Researcher: The target is a DUF1805 domain-containing protein, with this sequence: MIEMKPLMLDGHQVTAISVQLPKTSLLMVTTEKGYIMCGALDVGLLNERLASRGIIAGRALGVRTIDQLLEAPLESVTFAAEEMGIVPGMRGKDAILAML

The starting minibinder is: GKLSKKKRKLRIPWAFGINDKGGPSHASDLGKSKEFDSADDFYKLLKKAVEKSDASEKIKKEALEEYREVADEFIDFAKEFRKQGWEVIMDIV

Computed backbone of the complex, before any changes:
Amino acid sequence: MIEMKPLMLDGHQVTAISVQLPKTSLLMVTTEKGYIMCGALDVGLLNERLASRGIIAGRALGVRTIDQLLEAPLESVTFAAEEMGIVPGMRGKDAILAML
Amino acid sequence: GKLSKKKRKLRIPWAFGINDKGGPSHASDLGKSKEFDSADDFYKLLKKAVEKSDASEKIKKEALEEYREVADEFIDFAKEFRKQGWEVIMDIV
């Protein structure tokens, strides 16, 4: 089952996406430029083998809801996200706002 | 012609595969960012990703059943965004 719905962060509309799988859920918040995601996102792959894709992203570990994803510190971020001032330790919601 | 700025982009990260426990895994070999018009075409990609997994056949079967529903729901969602003038791009990661 998938849920996709608008989310308002500081007056900006972004998209929250949840995918329910048998043993886990995929949680993401996405914008036109990039996204944050739960621990399913392989940031190391995006920074190494897929670096040429220039993906702006970060991940947070141990989150089970969209609200948790927004409040959690990012464990890692892509190089493209760092170019926008998005760094590890930043709250997910603050990283999303920096992408706008 | 119209300005390219009128086609806003909705970018969606997707972990297409499954790990040995049935959780999400990456299938980066299946291509780059792609726009899908068909639930069947999207499901075919999801199926390829699941088939590459080291998970048991039971776990793969359960994941494919969920992915059938996910593919239908995603395409319905994408159609609504495209109707409003968005491009809906899946980042295959």

Modeller: All structures here are predicted, and every effect on binding is a computed judgement of the modelled interface, not a measurement.

Researcher: The first round replaces D with L at binder position 91. This strand aspartate lies against target Y35 and hydrogen-bonds to it.

Modeller: The variant ranks lower than the start, and its placement on the target is uncertain. Leucine cannot hydrogen-bond through its side chain, so losing the link to Y35 is a plausible cause.

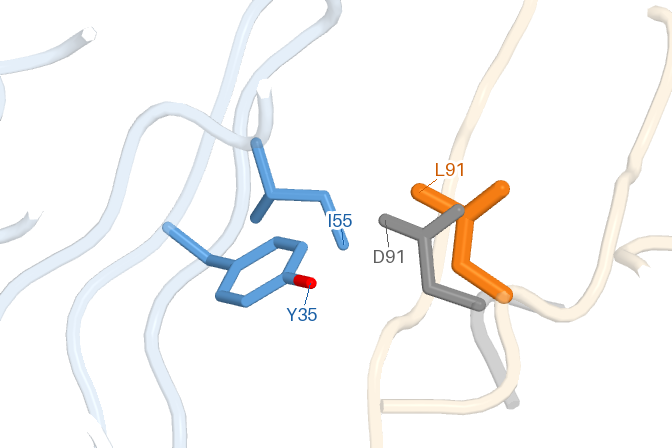
D to L at position 91, laid onto the earlier pose near target Y35 and I55, with the old side chain gray, the new one orange and target residues blue. Only one of the repeated predictions is pictured each time, with dashes for its possible hydrogen bonds; the description keeps to bonds found in a majority of the models.

Researcher: What about I to A at position 12, where the binder's first strand rests on target I17?

Modeller: That is predicted to impair binding, and no reliable pose emerges. Alanine is probably too short to cover this hydrophobic spot.

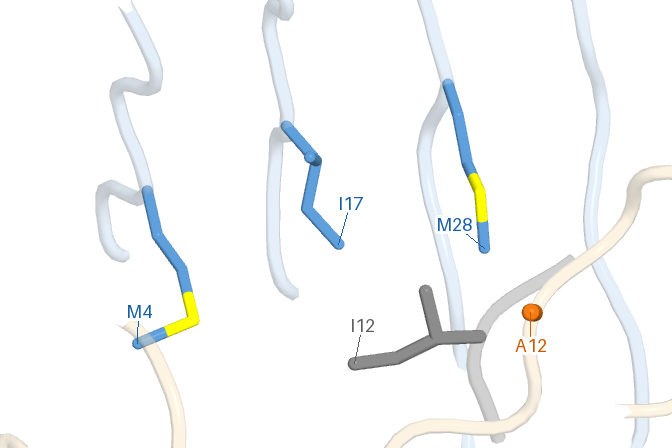
I to A at position 12, with target M4, I17 and M28.

Researcher: Next come E to N at 73, F to L at 77 and D to A at 91. In the second helix, E73 touches target M1 and I2 and bonds to the I2 backbone, while F77 meets target M4. D91 bonds to target Y35.

Modeller: Together they rank lower, with no dependable placement. Each shrinks a contacting side chain, and any of them could be responsible.

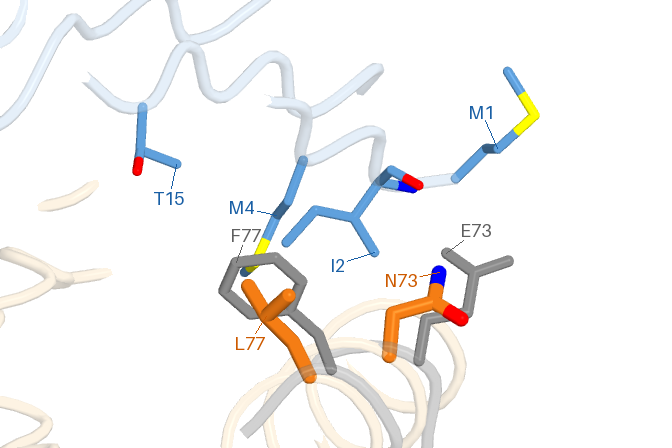
F to L at 77 and E to N at 73, laid onto the earlier pose by target M1, I2, M4 and T15.

Researcher: And R to P at 8 with P to K at 13? Loop residue R8 forms a salt bridge with target E32, and strand residue P13 nestles against target M28, Y35 and M37.

Modeller: The pair is predicted to be deleterious, leaving the pose unresolved. One replacement removes a charge pair and the other brings a charge to a hydrophobic patch, so either may hurt.

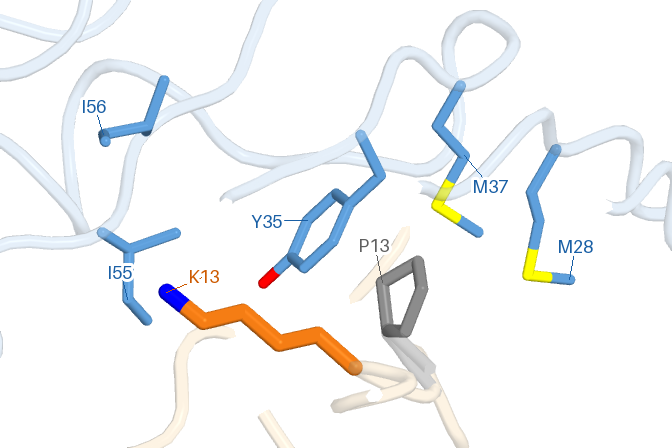
P to K at 13, laid onto the earlier pose near target M28, Y35 and M37.

Researcher: Take R to K at 8, R to M at 11 and E to F at 73. R8 pairs with target E32, and E73 bonds to target I2. R11 makes a backbone hydrogen bond to target T30 and lies along E32, K33 and Y35.

Modeller: This ranks lower, without a trustworthy pose. Lysine keeps the charge, but methionine and phenylalanine give up polar groups, which may be the cost.

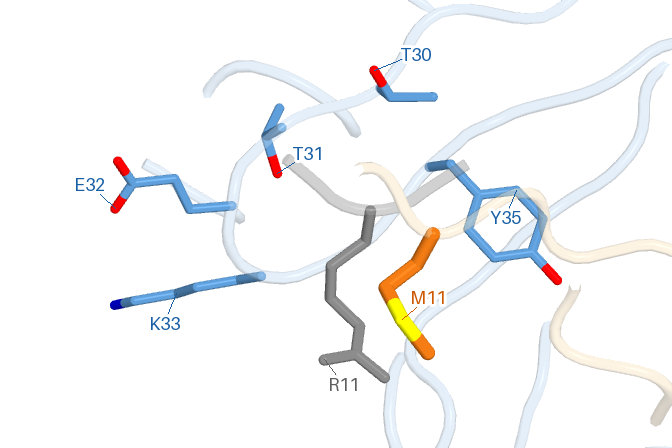
R to M at 11, with target T30, E32, K33 and Y35.

Researcher: How does A to P at 15 fare? This loop alanine only grazes target L26.

Modeller: It is predicted to improve binding and becomes the best design so far. P15 has no consistent target contact here, though binder V70 gains one with target I2. Proline may stiffen the loop after the first strand, but the contacts alone do not explain the gain.

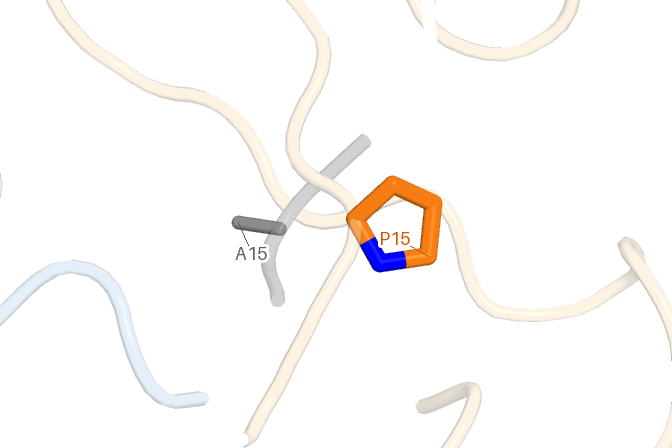
A to P at 15, with no target residue near enough to be drawn.

Researcher: With P15 carried forward, the next replacement is P to V at 13, the residue against target M28, Y35 and M37.

Modeller: It ranks far lower, and the binder has no convincing placement. Valine is also small and nonpolar, so hydrophobicity seems insufficient. The proline ring's shape or its restraint on the backbone probably matters.

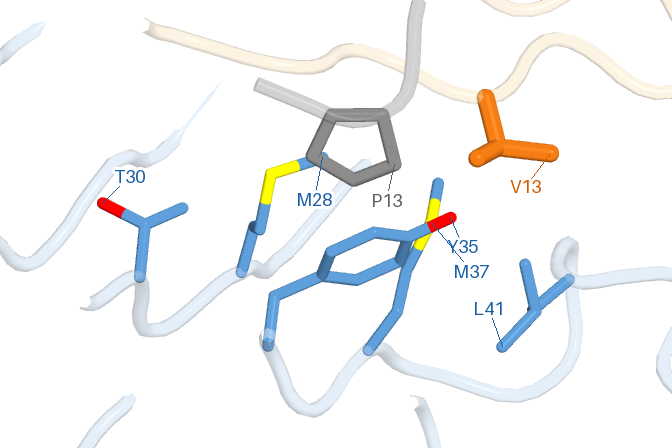
P to V at 13, with target M28, Y35 and M37.

Researcher: What of F to H at 77 with E to R at 80? F77 now lies over target I2, E3 and M4, while E80, on the same helix, has no lasting contact.

Modeller: The pair ranks higher, and both are kept. H77 still touches I2 and M4 and adds a hydrogen bond to the I2 backbone, while R80 bonds to the M4 backbone. Some contacts go, including binder E66's bond to target M1. Both new side chains can donate hydrogen bonds, which probably suits this exposed strand edge, though their shares cannot be separated.

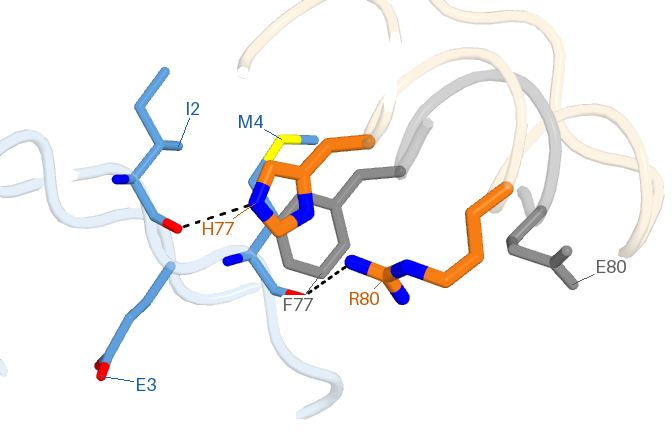
F to H at 77 and E to R at 80, with target I2, E3 and M4.

Researcher: Now K to Q at 9, W to F at 14 and E to Y at 73. K9 makes a backbone bond to target E32, W14 covers target V19 and L26, and E73 bonds to target I2.

Modeller: These are predicted to impair binding severely. Q9 only brushes target T31 and E32, F14 loses steady contact, and Y73 touches target I2 and E3 without the hydrogen bond. Binder H77 also lets go of I2. A new salt bridge from binder D91 to target R53 apparently cannot offset losses along both strand and helix.

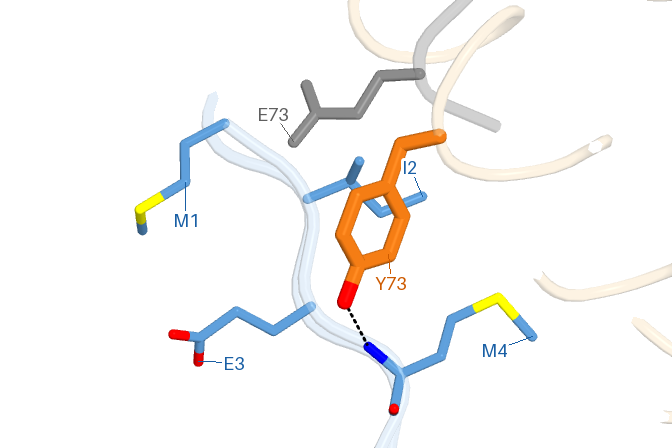
E to Y at 73, with target M1, I2, E3 and M4.

Researcher: Suppose R goes to Y at 11 and P to K at 13. R11 bonds to target T30 and E32 and touches Y35, and P13 sits on the target's M28, Y35 and M37 patch.

Modeller: That ranks far below the best design so far, and the pose shifts. Y11 makes backbone bonds to target T15 and T30. K13 leaves both methionines and bonds to the E32 backbone, while binder K9 loses its bond there. The strand seems to settle into a less favorable alignment.

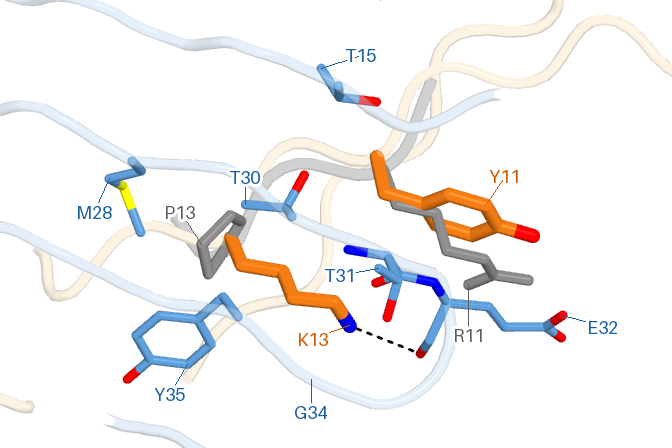
P to K at 13 and R to Y at 11, with the old binder laid onto the new pose near target T15, M28, T30, E32 and Y35.

Researcher: Next are E to Q at 73, F to M at 81 and D to N at 91. E73 bonds to target I2, helix residue F81 touches target M4 and T15, and D91 bonds to target Y35.

Modeller: The set is predicted to be strongly deleterious, and no clear pose remains. These look conservative, but they remove negative charges and an aromatic ring, any of which might be needed.

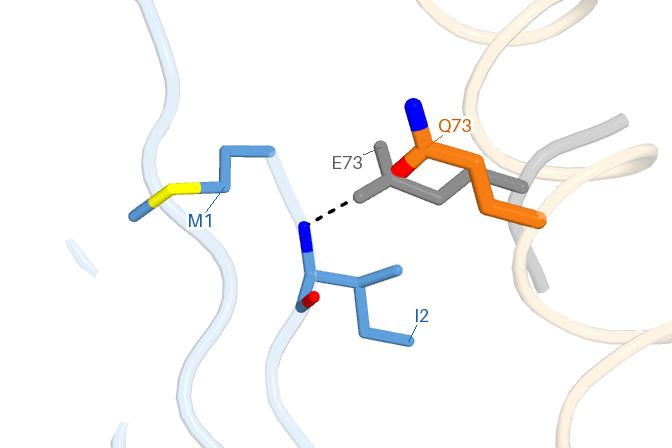
E to Q at 73, with target M1 and I2.

Researcher: And D to H at 29, Y to P at 67 and E to M at 73? Loop residue D29 has marginal contact with target R49, helix residue Y67 leans on target L21, and E73 bonds to target I2.

Modeller: The design ranks much lower and cannot be placed reliably. Proline may disrupt the helix, and methionine cannot reproduce the glutamate's bond, but neither effect is isolated.

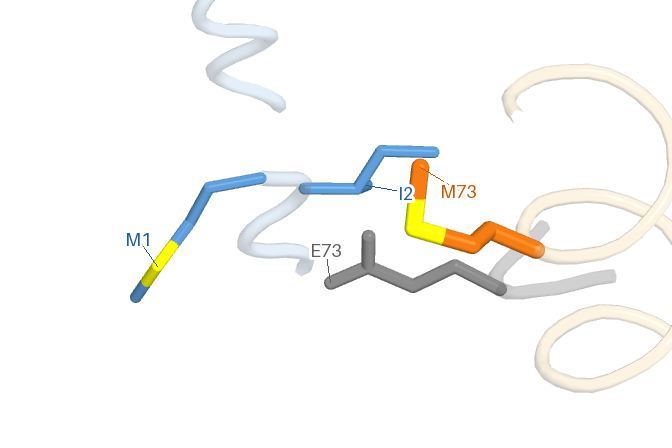
E to M at 73, with target M1 and I2.

Researcher: Consider E to T at 73 with F to A at 81. E73 meets target M1 and I2, and F81 covers target M4 and T15.

Modeller: A large loss of binding is predicted. T73 touches I2 without bonding to it, and A81 no longer holds any contact. Both side chains are probably too short for their former roles.

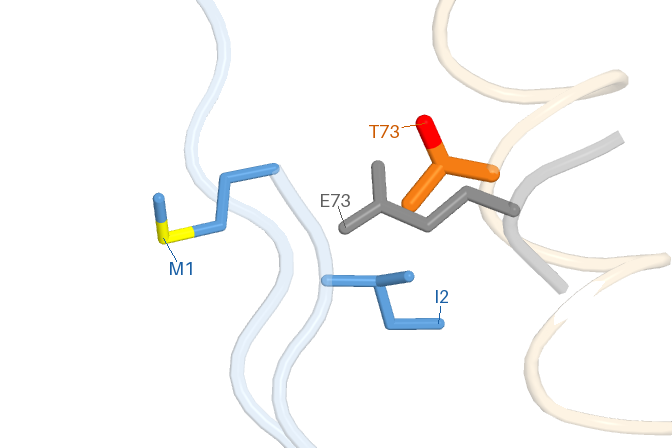
E to T at 73, with target M1 and I2.

Researcher: What happens with I to W at 12 and F to L at 16? I12 rests on target I17, and loop residue F16 has no persistent contact.

Modeller: They rank lower. W12 spreads across target I2, M4, I17 and M28, L16 makes no steady contact, and binder F81 loses target T15. The bulky ring may crowd its neighbors, so touching more of the target need not help.

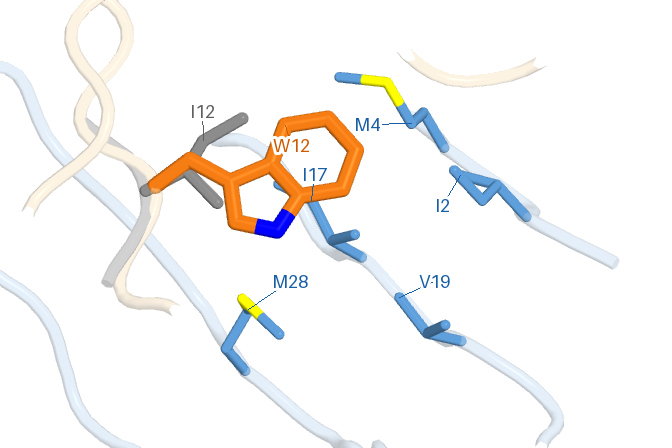
I to W at 12, with target I2, M4, I17 and M28.

Researcher: Then L to F at 10, F to M at 16 and I to Y at 92. Strand residue L10 touches target T15 and T30, F16 has no regular partner, and I92 makes a backbone bond to target R53.

Modeller: This combination ranks far lower. F10 additionally reaches target M4 and I17, M16 remains unengaged, and Y92 keeps the backbone bond. Binder K9 and R11 lose their hydrogen bonds to target E32, so the larger ring may be pushing that strand out of place.

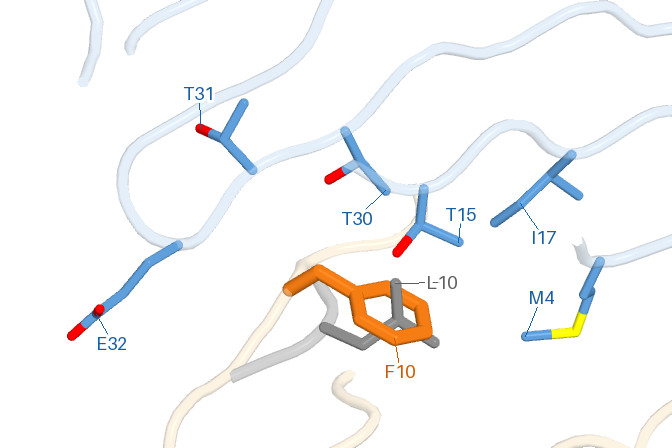
L to F at 10, with target M4, T15, I17, T30 and E32.

Researcher: How about D to E at 29, F to W at 74 and D to F at 91? D29 skims target R49, helix residue F74 touches target M4, and D91 bonds to target Y35.

Modeller: They are predicted to be highly deleterious, with the pose left in doubt. Tryptophan may be too large, and phenylalanine cannot keep the bond to Y35. Removing D91 was already unfavorable on its own.

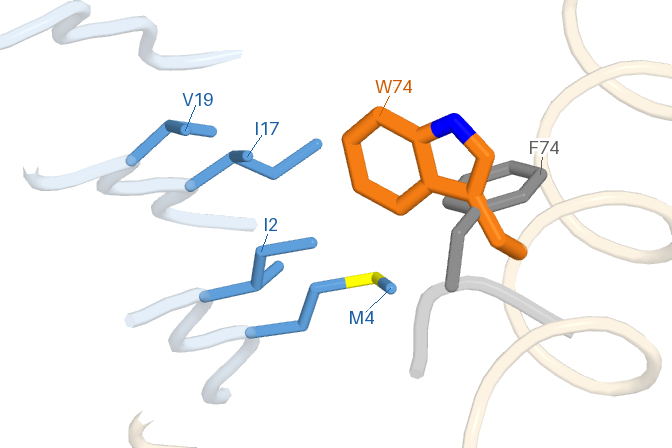
F to W at 74, with target I2, M4, I17 and V19.

Researcher: Next come I to V at 12, K to N at 21 and F to Y at 74. I12 contacts target I17, loop residue K21 makes a backbone bond to target K23, and F74 touches target M4.

Modeller: This ranks higher, and all three are carried forward. V12 retains I17, N21 has no stable contact, and Y74 reaches target I2 as well as M4. Binder P15 now meets target A40, although binder H26 loses target L45. Modest size changes may let strand and helix fit better, but no single replacement can take the credit.

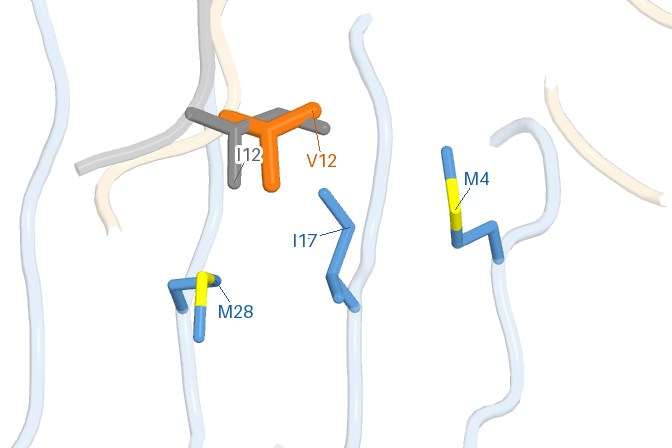
I to V at 12, with target M4, I17 and M28.

Researcher: And K to R at 9 with L to F at 10? K9 makes its backbone bond to target E32, and L10 touches target M4 and T15.

Modeller: Binding is predicted to be greatly impaired, and the placement becomes uncertain. Both variants with F10 fare poorly, which suggests limited room there, though it never appears alone.

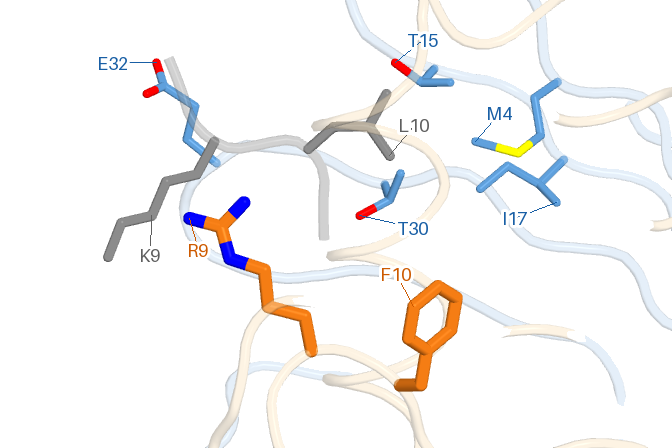
L to F at 10 and K to R at 9, laid onto the earlier pose near target M4, T15, T30 and E32.

Researcher: Which design is best overall?

Modeller: The one carrying V12, P15, N21, Y74, H77 and R80. It ranks far higher than the start, and its interface is predicted with confidence.

Its sequence is: GKLSKKKRKLRVPWPFGINDNGGPSHASDLGKSKEFDSADDFYKLLKKAVEKSDASEKIKKEALEEYREVADEYIDHAKRFRKQGWEVIMDIV

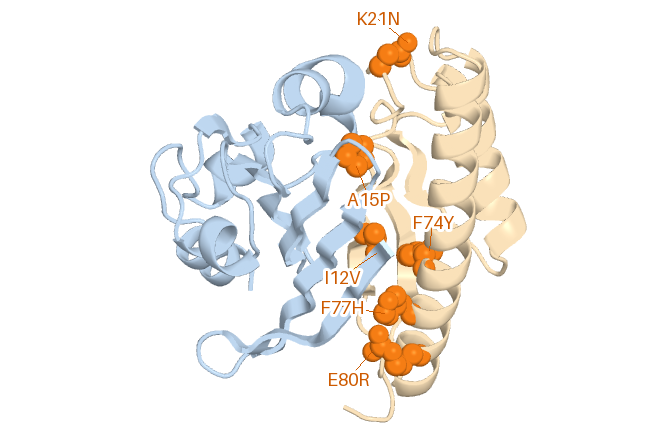
The final complex, with the target pale blue, the binder pale orange and side chains that differ from the start as orange spheres.

Researcher: So what does this target want from a binder?

Modeller: The predictions favor a strand hydrogen-bonded to target T30 and E32 through binder positions 9 and 11, with R8 pairing with E32. They favor moderate nonpolar side chains at 10 and 12, proline at 13 against target M28, Y35 and M37, tryptophan at 14 over target V19 and L26, and proline at 15.

On the helix, they favor V70, Y74 and F81 covering hydrophobic residues near the target's N terminus, while E73, H77 and R80 bond to the backbone of target I2 and M4. Binder D91 supplies a hydrogen bond to target Y35, and binder G31 and S33 bond to target R53.

The predictions argue most directly against replacing P13 or D91, or trimming position 12 to alanine. Replacing E73 or adding bulky rings at 10 and 12 also looks unfavorable, though that evidence comes only from combined replacements.